Interviewer: The target is an RNase III domain-containing protein from Endocarpon pusillum.

Target sequence: MHHPSMLPKVDHCQEILKYQFKDRDLCWEALQMAGSGVRSAGSRSIPNGNKRLAIVGDFVLDLILSKDWYDSGALEGTWDNIRQSVVSNAMLGRVGTSSDLVKCIELPNGQKQASSKMMATTVEAVIGAVYLDAGPTGLAAAGNVMQELGIEHGGHAI

Starting minibinder: MSYIEKLDKDMREFLKLYDEVFDLEEIMEEDPKNPEIDKIYFKIKRKIEKIIEKFEKNGIKMLLKKAKKLFKKLIKMKKKFQ

Computed backbone of the complex, before any changes:
């Protein structure tokens, strides 16, 4: 039996991302902050909410942004600056807030507001979820979602 | 196979180890007397050591840093379990 908030929140998240999940339970998992009380998504046990997916998303962000930096011909020294500025909690948190993802997440028990860190984790988790859901085309799908969210993957050069 | 496709393949292999470490962590928390814990721990430890060696040899600095972090997490988990 599905959580009563699942379908509306998953539908809204998919509209924000411009991505239709094959496994909607994967999207639902990405929306769960640790402590939300949701312990499973489909057949998967998620006692720590979206933390596993956020790790996947962190890897995917690094991979895609580093490729875009490399393709741009930017100097090697600028990559460290780009990475820190783009994947900081503050930047990813602003992306989450600007995209209206805050309306989709399940907050920890008793919390009324999402922190910048929670929104950053959510952004990472939805990117990780898209990557896994799309399978062999995961990098392309995640890249498209990054563009929809306004996460830049171009370099500083030129 | 392009550099990015090879890196994606290595990343997917490595992410499976994250899943194994998290699965072990859950077992340690929910079934701490499970007789398989040490066997699973040492199997994962050997896999992480091998993937660190692979990433060092191939110069994959981004994944190497993340692999070393996962290794430290595994060691901390074992220490707390004891």
């Amino acid at each position: 039996m599905h959580h009563p908030s699942m379908l509306p929140k998953v539908d809204h998240c998919q509209e924000i991302l411009k991505y239709q999940f094959k496994d909607r339970d994967l999207c639902w998992e990405a929306l769960q902050m640790a402590g939300s009380g949701v312990r499973s998504a489909g057949s998967r046990s998620i006692p720590n909410g979206n933390k596993r997916l956020a790790i996947v998303g962190d890897f995917v962000l690094d991979l895609i942004l580093s490729k875009d930096w490399y393709d741009s011909g930017a100097l090697e020294g600028t990559w460290d600056n780009i990475r820190q500025s783009v994947v900081s909690n503050a930047m990813l948190g602003r992306v989450g807030t600007s995209s209206d993802l805050v309306k989709c997440i399940e907050l920890p028990n008793g919390q009324k507001q999402a922190s910048s860190k929670m929104m950053a984790t959510t952004v990472e988790a939805v990117i990780g979820a898209v990557y896994l859901d799309a399978g062999p085309t995961g990098l392309a799908a995640a890249g498209n979602v990054m563009q929809e969210l306004g996460i830049e993957h171009g370099g500083h050069a030129i | 196979m392009s550099y990015i496709e090879k890196l994606d393949k290595d990343m997917r292999e490595f992410l499976k180890l994250y899943d194994e470490v998290f699965d072990l962590e859950e077992i340690m928390e929910e079934d701490p007397k499970n007789p398989e814990i040490d066997k699973i721990y040492f199997k994962i430890k050997r896999k992480i050591e091998k993937i660190i060696e692979k990433f060092e040899k191939n110069g994959i600095k981004m994944l190497l840093k993340k692999a070393k972090k996962l290794f430290k997490k595994l060691i901390k988990m074992k220490k707390k379990f004891q």

Designer: All structures and changes in binding described here are predictions, not measurements.

Interviewer: What does K66L, in the binder's third helix, do?

Designer: It is predicted to diminish binding sharply. K66 forms salt bridges with the target's D58 and D62 and rests against its F59, though it also lies near the like-charged R83. With leucine, the binder has no reliable placement. The acidic pair probably needs a positive partner, so K66 stays.

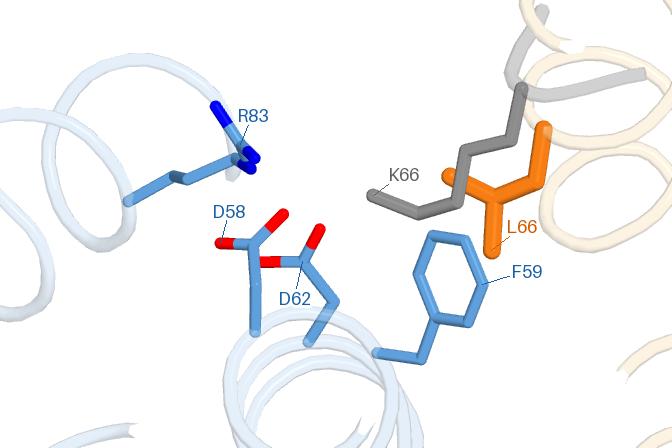
K66L beside target D58, F59, D62 and R83, with the old side chain gray, the new one orange and target residues blue. Here and below, any dashes link polar atoms that lie close in one sampled model; the text goes by what most predictions agree on, which may be fewer bonds.

Interviewer: And E26L, in the first helix?

Designer: Predicted binding diminishes, and the swap is dropped. Glutamate only grazes the target's P47 and R52, and leucine only grazes S45 and P47. Such faint contacts explain little, though losing a negative charge near R52 may matter.

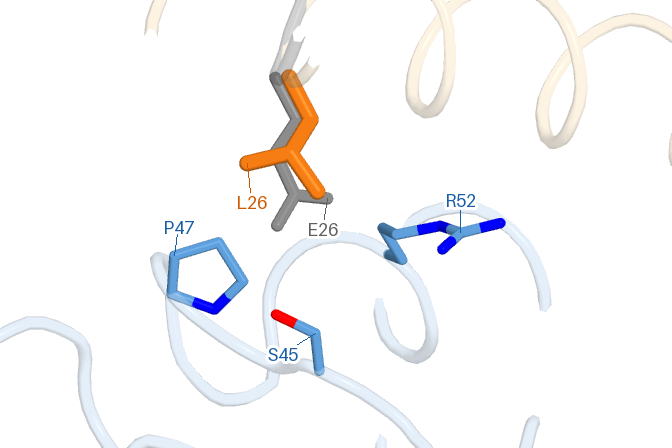
E26L with target S45, P47 and R52.

Interviewer: How does L7H/I44L fare?

Designer: The pair is predicted to boost binding, giving the best design so far. In the first helix, L7 lies against target L63, which histidine hardly reaches. Position 44, in the second helix, has no lasting target contact either way. Elsewhere, binder Y3 settles against target S66, K67 and Y70, while the binder's own L63 leaves target F59. The Y3 contacts may explain the gain, but neither swap can be credited alone.

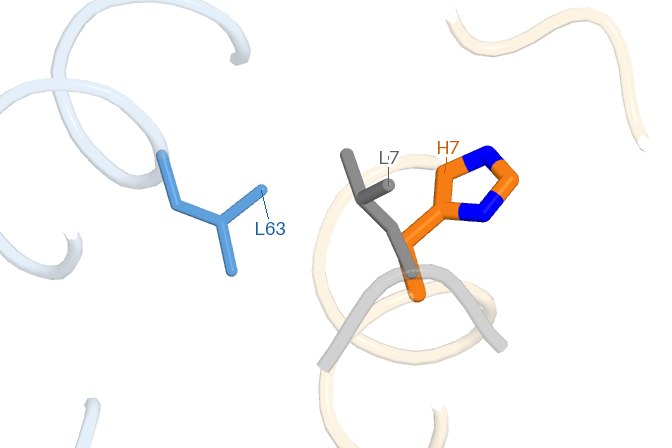
L7H with target L63.

Interviewer: What about M62F, in the third helix?

Designer: A boost in binding is predicted, and the swap is carried forward. Methionine touches the target's D62 and L63; phenylalanine keeps both and reaches S66 and W79 too. Binder L63 also returns to target F59. The broad, nonpolar ring seems to fill this site better.

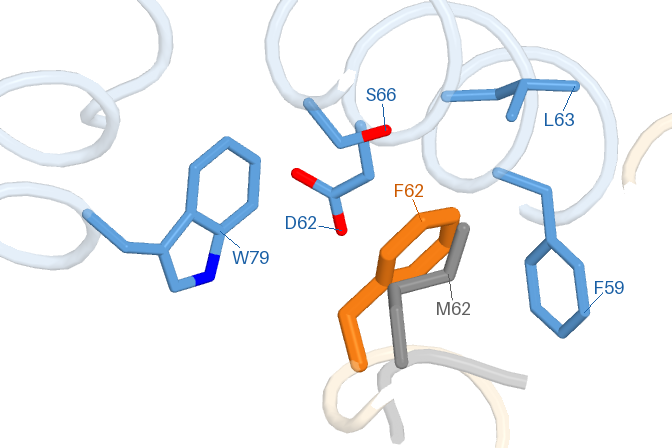
M62F with target F59, D62, L63, S66 and W79.

Interviewer: What happens with D23Q/E26L, both in the first helix?

Designer: Together they are predicted to diminish binding greatly, so neither is kept. In the best design so far, D23 and E26 both form salt bridges with target R52, and E26 also leans on target P47. Now Q23 merely brushes R52 and L26 brushes P47, while binder I4, Y18 and F22 lose some packing. Removing the charges around R52 is a likely cause, though this step doesn't isolate D23Q.

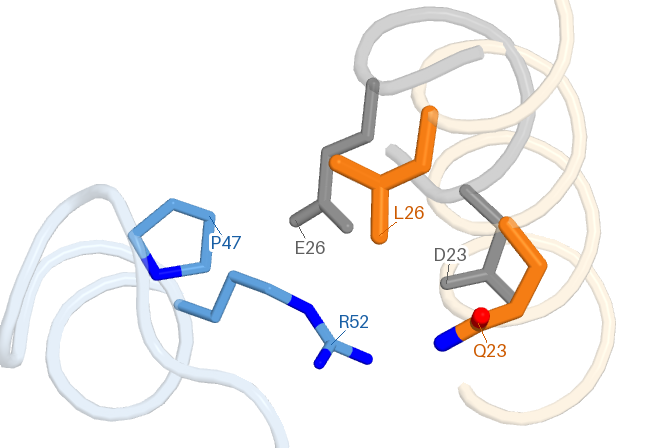
D23Q/E26L with target P47 and R52.

Interviewer: And R12Y, earlier in that helix?

Designer: It is predicted to diminish binding severely. R12 lies against target Y131 and hydrogen-bonds to both that residue and the backbone of target G135. The tyrosine variant yields no trustworthy pose. A rigid ring presumably cannot reproduce the bonding of arginine's long, flexible side chain, and R12 remains.

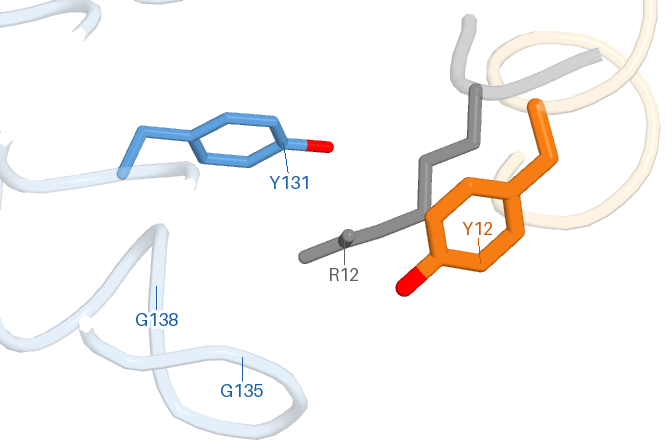
R12Y, laid onto the earlier design's pose, with target Y131, G135 and G138.

Interviewer: What does the neighboring swap M11F do?

Designer: Predicted binding falls steeply, so methionine stays. M11 nestles among the target's F59, V60, L63 and Y131, and with phenylalanine no dependable arrangement emerges. This hydrophobic spot may suit a chain that can bend to fit better than a bulky ring.

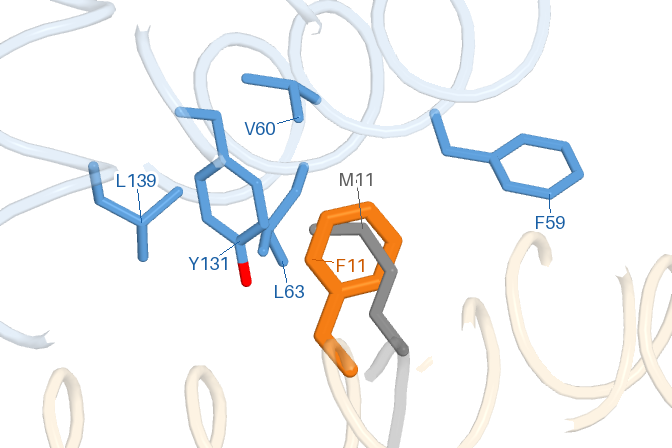
M11F with target F59, V60, L63, Y131 and L139.

Interviewer: Back in the third helix, how does F62W compare?

Designer: Binding is predicted to stay about the same, and F62 is retained. Tryptophan covers the same target residues, D62, L63, S66 and W79, and adds a hydrogen bond to S66. There appears to be room for a larger ring, but the extra bond brings no clear benefit.

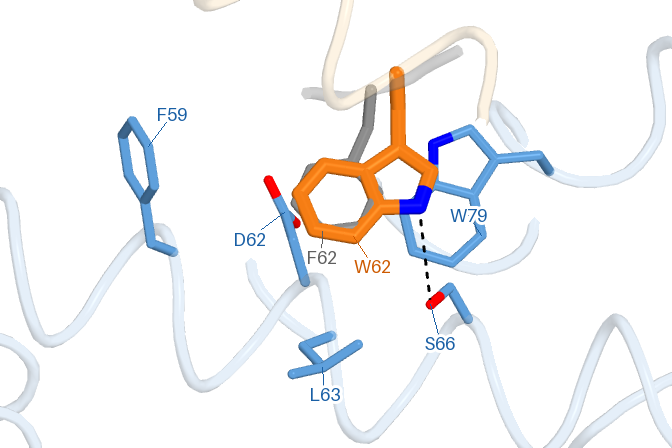
F62W with target F59, D62, L63, S66 and W79.

Interviewer: And Y18V, in the first helix?

Designer: It leaves predicted binding essentially unchanged. Tyrosine touches the target's I55 and F59, whereas valine reaches only F59, and binder L63 loses its contact with that residue. The large ring seems dispensable, but without a gain Y18 stays.

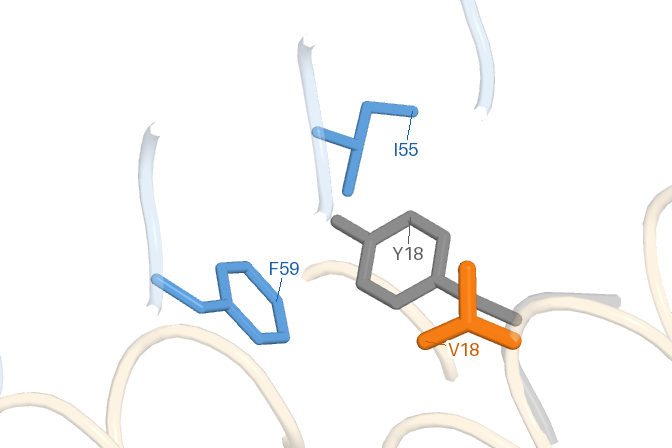
Y18V with target I55 and F59.

Interviewer: What comes of M11F/Y18L?

Designer: This pair is predicted to diminish binding heavily and is set aside. F11 keeps the target's F59, V60 and Y131 but trades L63 for V56, while L18 keeps target I55 and loses F59. Binder L15, D23 and E26 also lose their respective contacts with target F59, R52 and P47. Since M11F does badly alone, it is the likelier cause, perhaps by unsettling the helix's fit.

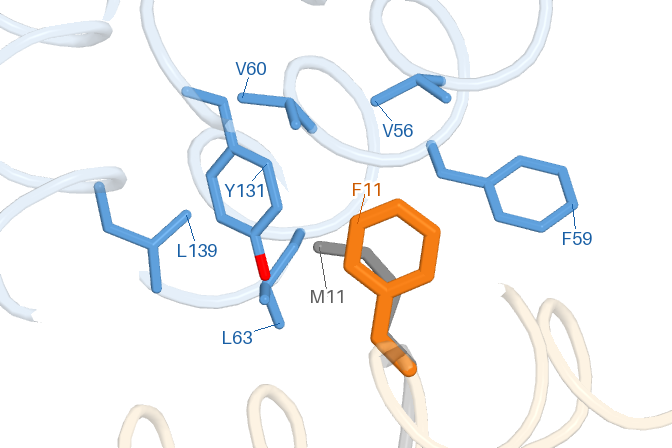
M11F with target V56, F59, V60, L63, Y131 and L139.

Interviewer: How about R12E?

Designer: Binding is expected to diminish drastically, so arginine is kept. Its bonds to target Y131 and G135 give way to a complex with no convincing placement. Glutamate is shorter, oppositely charged and unable to donate side-chain hydrogen bonds, any of which could matter.

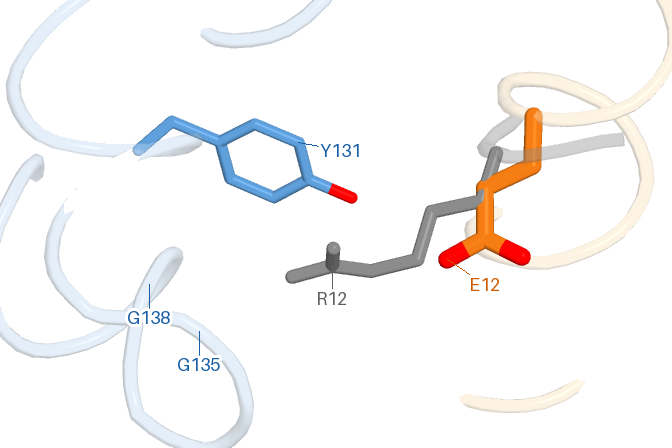
R12E with target Y131, G135 and G138.

Interviewer: What does F62Y do?

Designer: It diminishes predicted binding and is not adopted. Tyrosine meets the target's D62, L63, S66 and W79 just as phenylalanine does, so the contacts don't explain the loss. Possibly its hydroxyl is partly buried without a good partner.

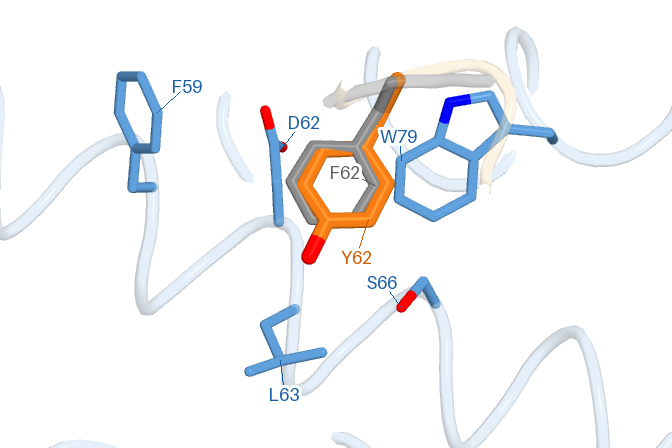
F62Y with target F59, D62, L63, S66 and W79.

Interviewer: And F62H?

Designer: The prediction is greatly diminished binding, so F62 stays. Histidine only skims the target's D62 and S66 and loses its L63 and W79. Binder Y3 also gives up a hydrogen bond to the backbone of target S66. This smaller, more polar ring probably fills the site poorly.

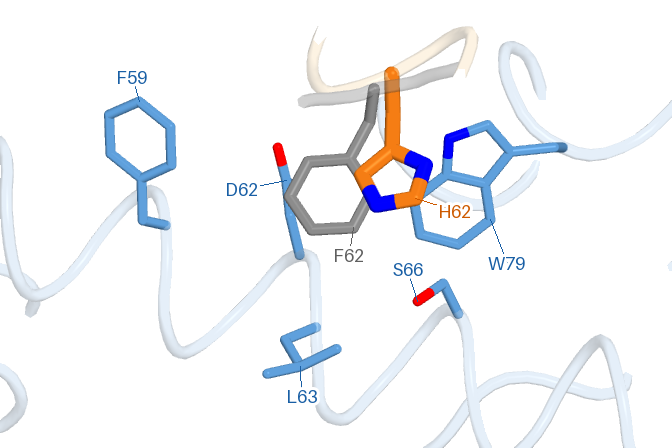
F62H with target F59, D62, L63, S66 and W79.

Interviewer: What happens with D8E, in the first helix?

Designer: It is predicted to boost binding and joins the best design so far. Like aspartate, glutamate hydrogen-bonds to target Y131 and sits against Y131 and L139, but its extra carbon seems to bring target L63 within reach. Farther along, binder E30 gains a salt bridge with target R39. Binder R12 loses its packing against Y131 and its bond to G135, so those appear dispensable here, though it still hydrogen-bonds to Y131.

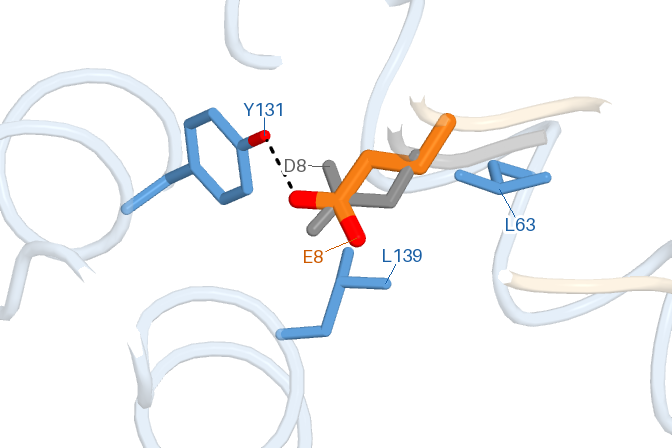
D8E with target L63, Y131 and L139.

Interviewer: And E8L, at the same position?

Designer: Predicted binding diminishes sharply, and E8 is retained. Leucine still touches the target's L63, Y131 and L139 but cannot hydrogen-bond to Y131, and the bridge from binder E30 to target R39 disappears. Both acids make the Y131 bond, which suggests that packing alone is not enough.

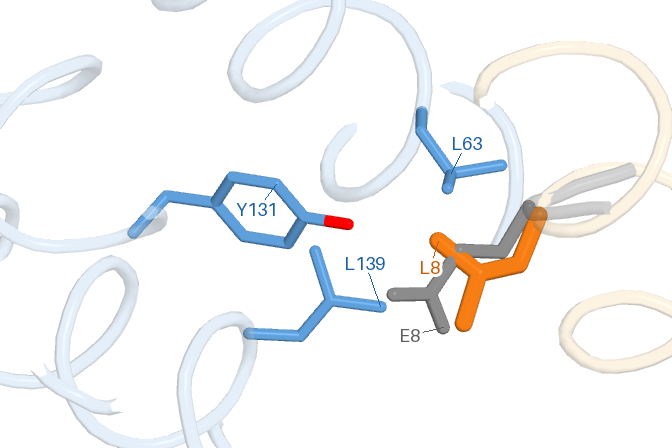
E8L with target L63, Y131 and L139.

Interviewer: How does F62K fare?

Designer: A large loss of binding is predicted, so it is dropped. Lysine keeps target D62 and forms a salt bridge with D58, but abandons the target's L63, S66 and W79. The binder shifts: its Y3, H7 and Y18 gain contacts, while E8 and M11 lose some and Y3 loses its bond to the S66 backbone. The new charge pair apparently cannot replace the ring's packing.

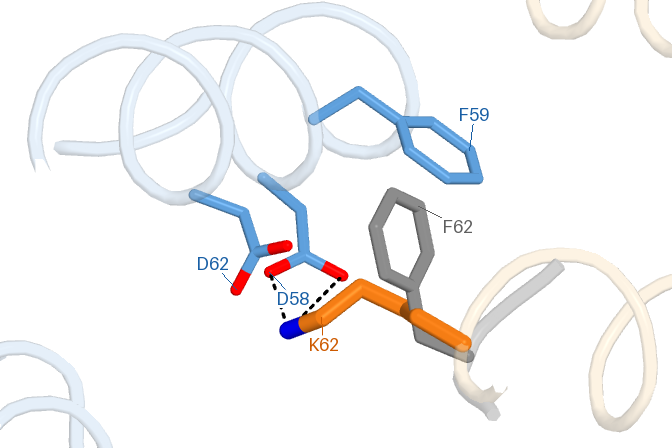
F62K, with the old binder laid onto the new pose, beside target D58, F59 and D62.

Interviewer: What about R12F?

Designer: It is predicted to diminish binding greatly, and R12 stays. Phenylalanine replaces the hydrogen bond to target Y131 with packing against Y131 and L132. The binder moves, and although its Y18 and F62 gain contacts, M11 leaves target V60 and L63, and Y3 loses its bond to the backbone of target S66. Arginine may help hold the helix in position.

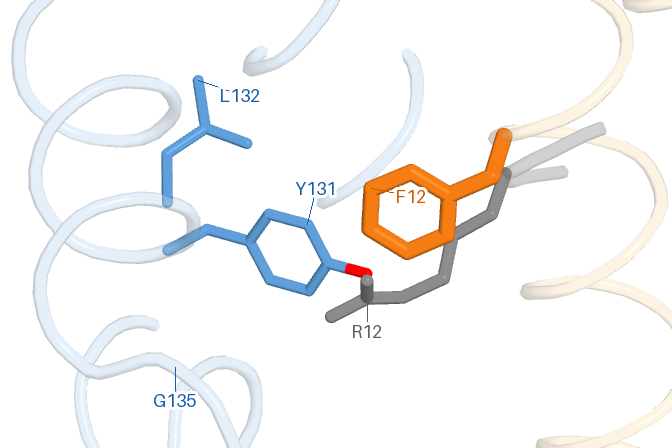
R12F with target Y131, L132 and G135.

Interviewer: Which design comes out best overall?

Designer: The one carrying L7H/D8E/I44L/M62F, which is predicted to bind far better than the start, with a confidently modelled interface.

Final sequence: MSYIEKHEKDMREFLKLYDEVFDLEEIMEEDPKNPEIDKIYFKLKRKIEKIIEKFEKNGIKFLLKKAKKLFKKLIKMKKKFQ

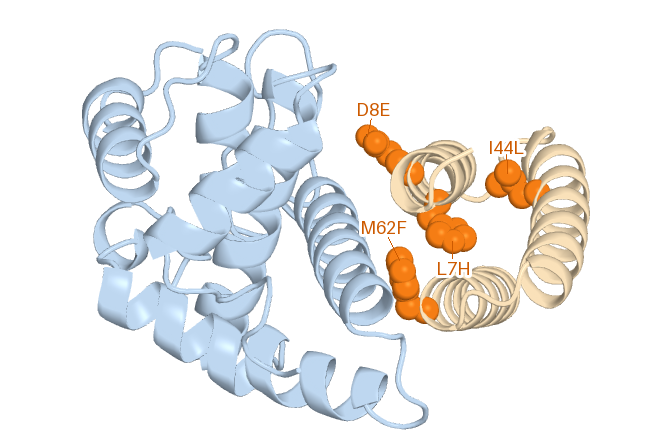
The whole final complex, with the target pale blue, the binder pale orange and side chains that differ from the start as orange spheres.

Interviewer: So what does this target want from a binder?

Designer: The predictions favor a first helix that lays nonpolar side chains along the target's I55, V56, F59, V60 and L63. Flexible M11 is preferred over phenylalanine, with binder I4, F14, L15 and F22 extending the surface, while position 18 tolerates valine. Binder Y3 covers target S66, K67 and Y70.

Around that patch, they favor polar partners: binder E8 and R12 hydrogen-bonding to target Y131, acidic D19, D23 and E26 around target R52, and E30 near target R39. The third helix does best with K66 facing target D58 and D62, and phenylalanine or tryptophan at binder position 62 reaching target W79.

They argue against tyrosine, histidine or lysine at that position, against an aromatic or acidic replacement for R12, and against trading E8, E26 or K66 for leucine.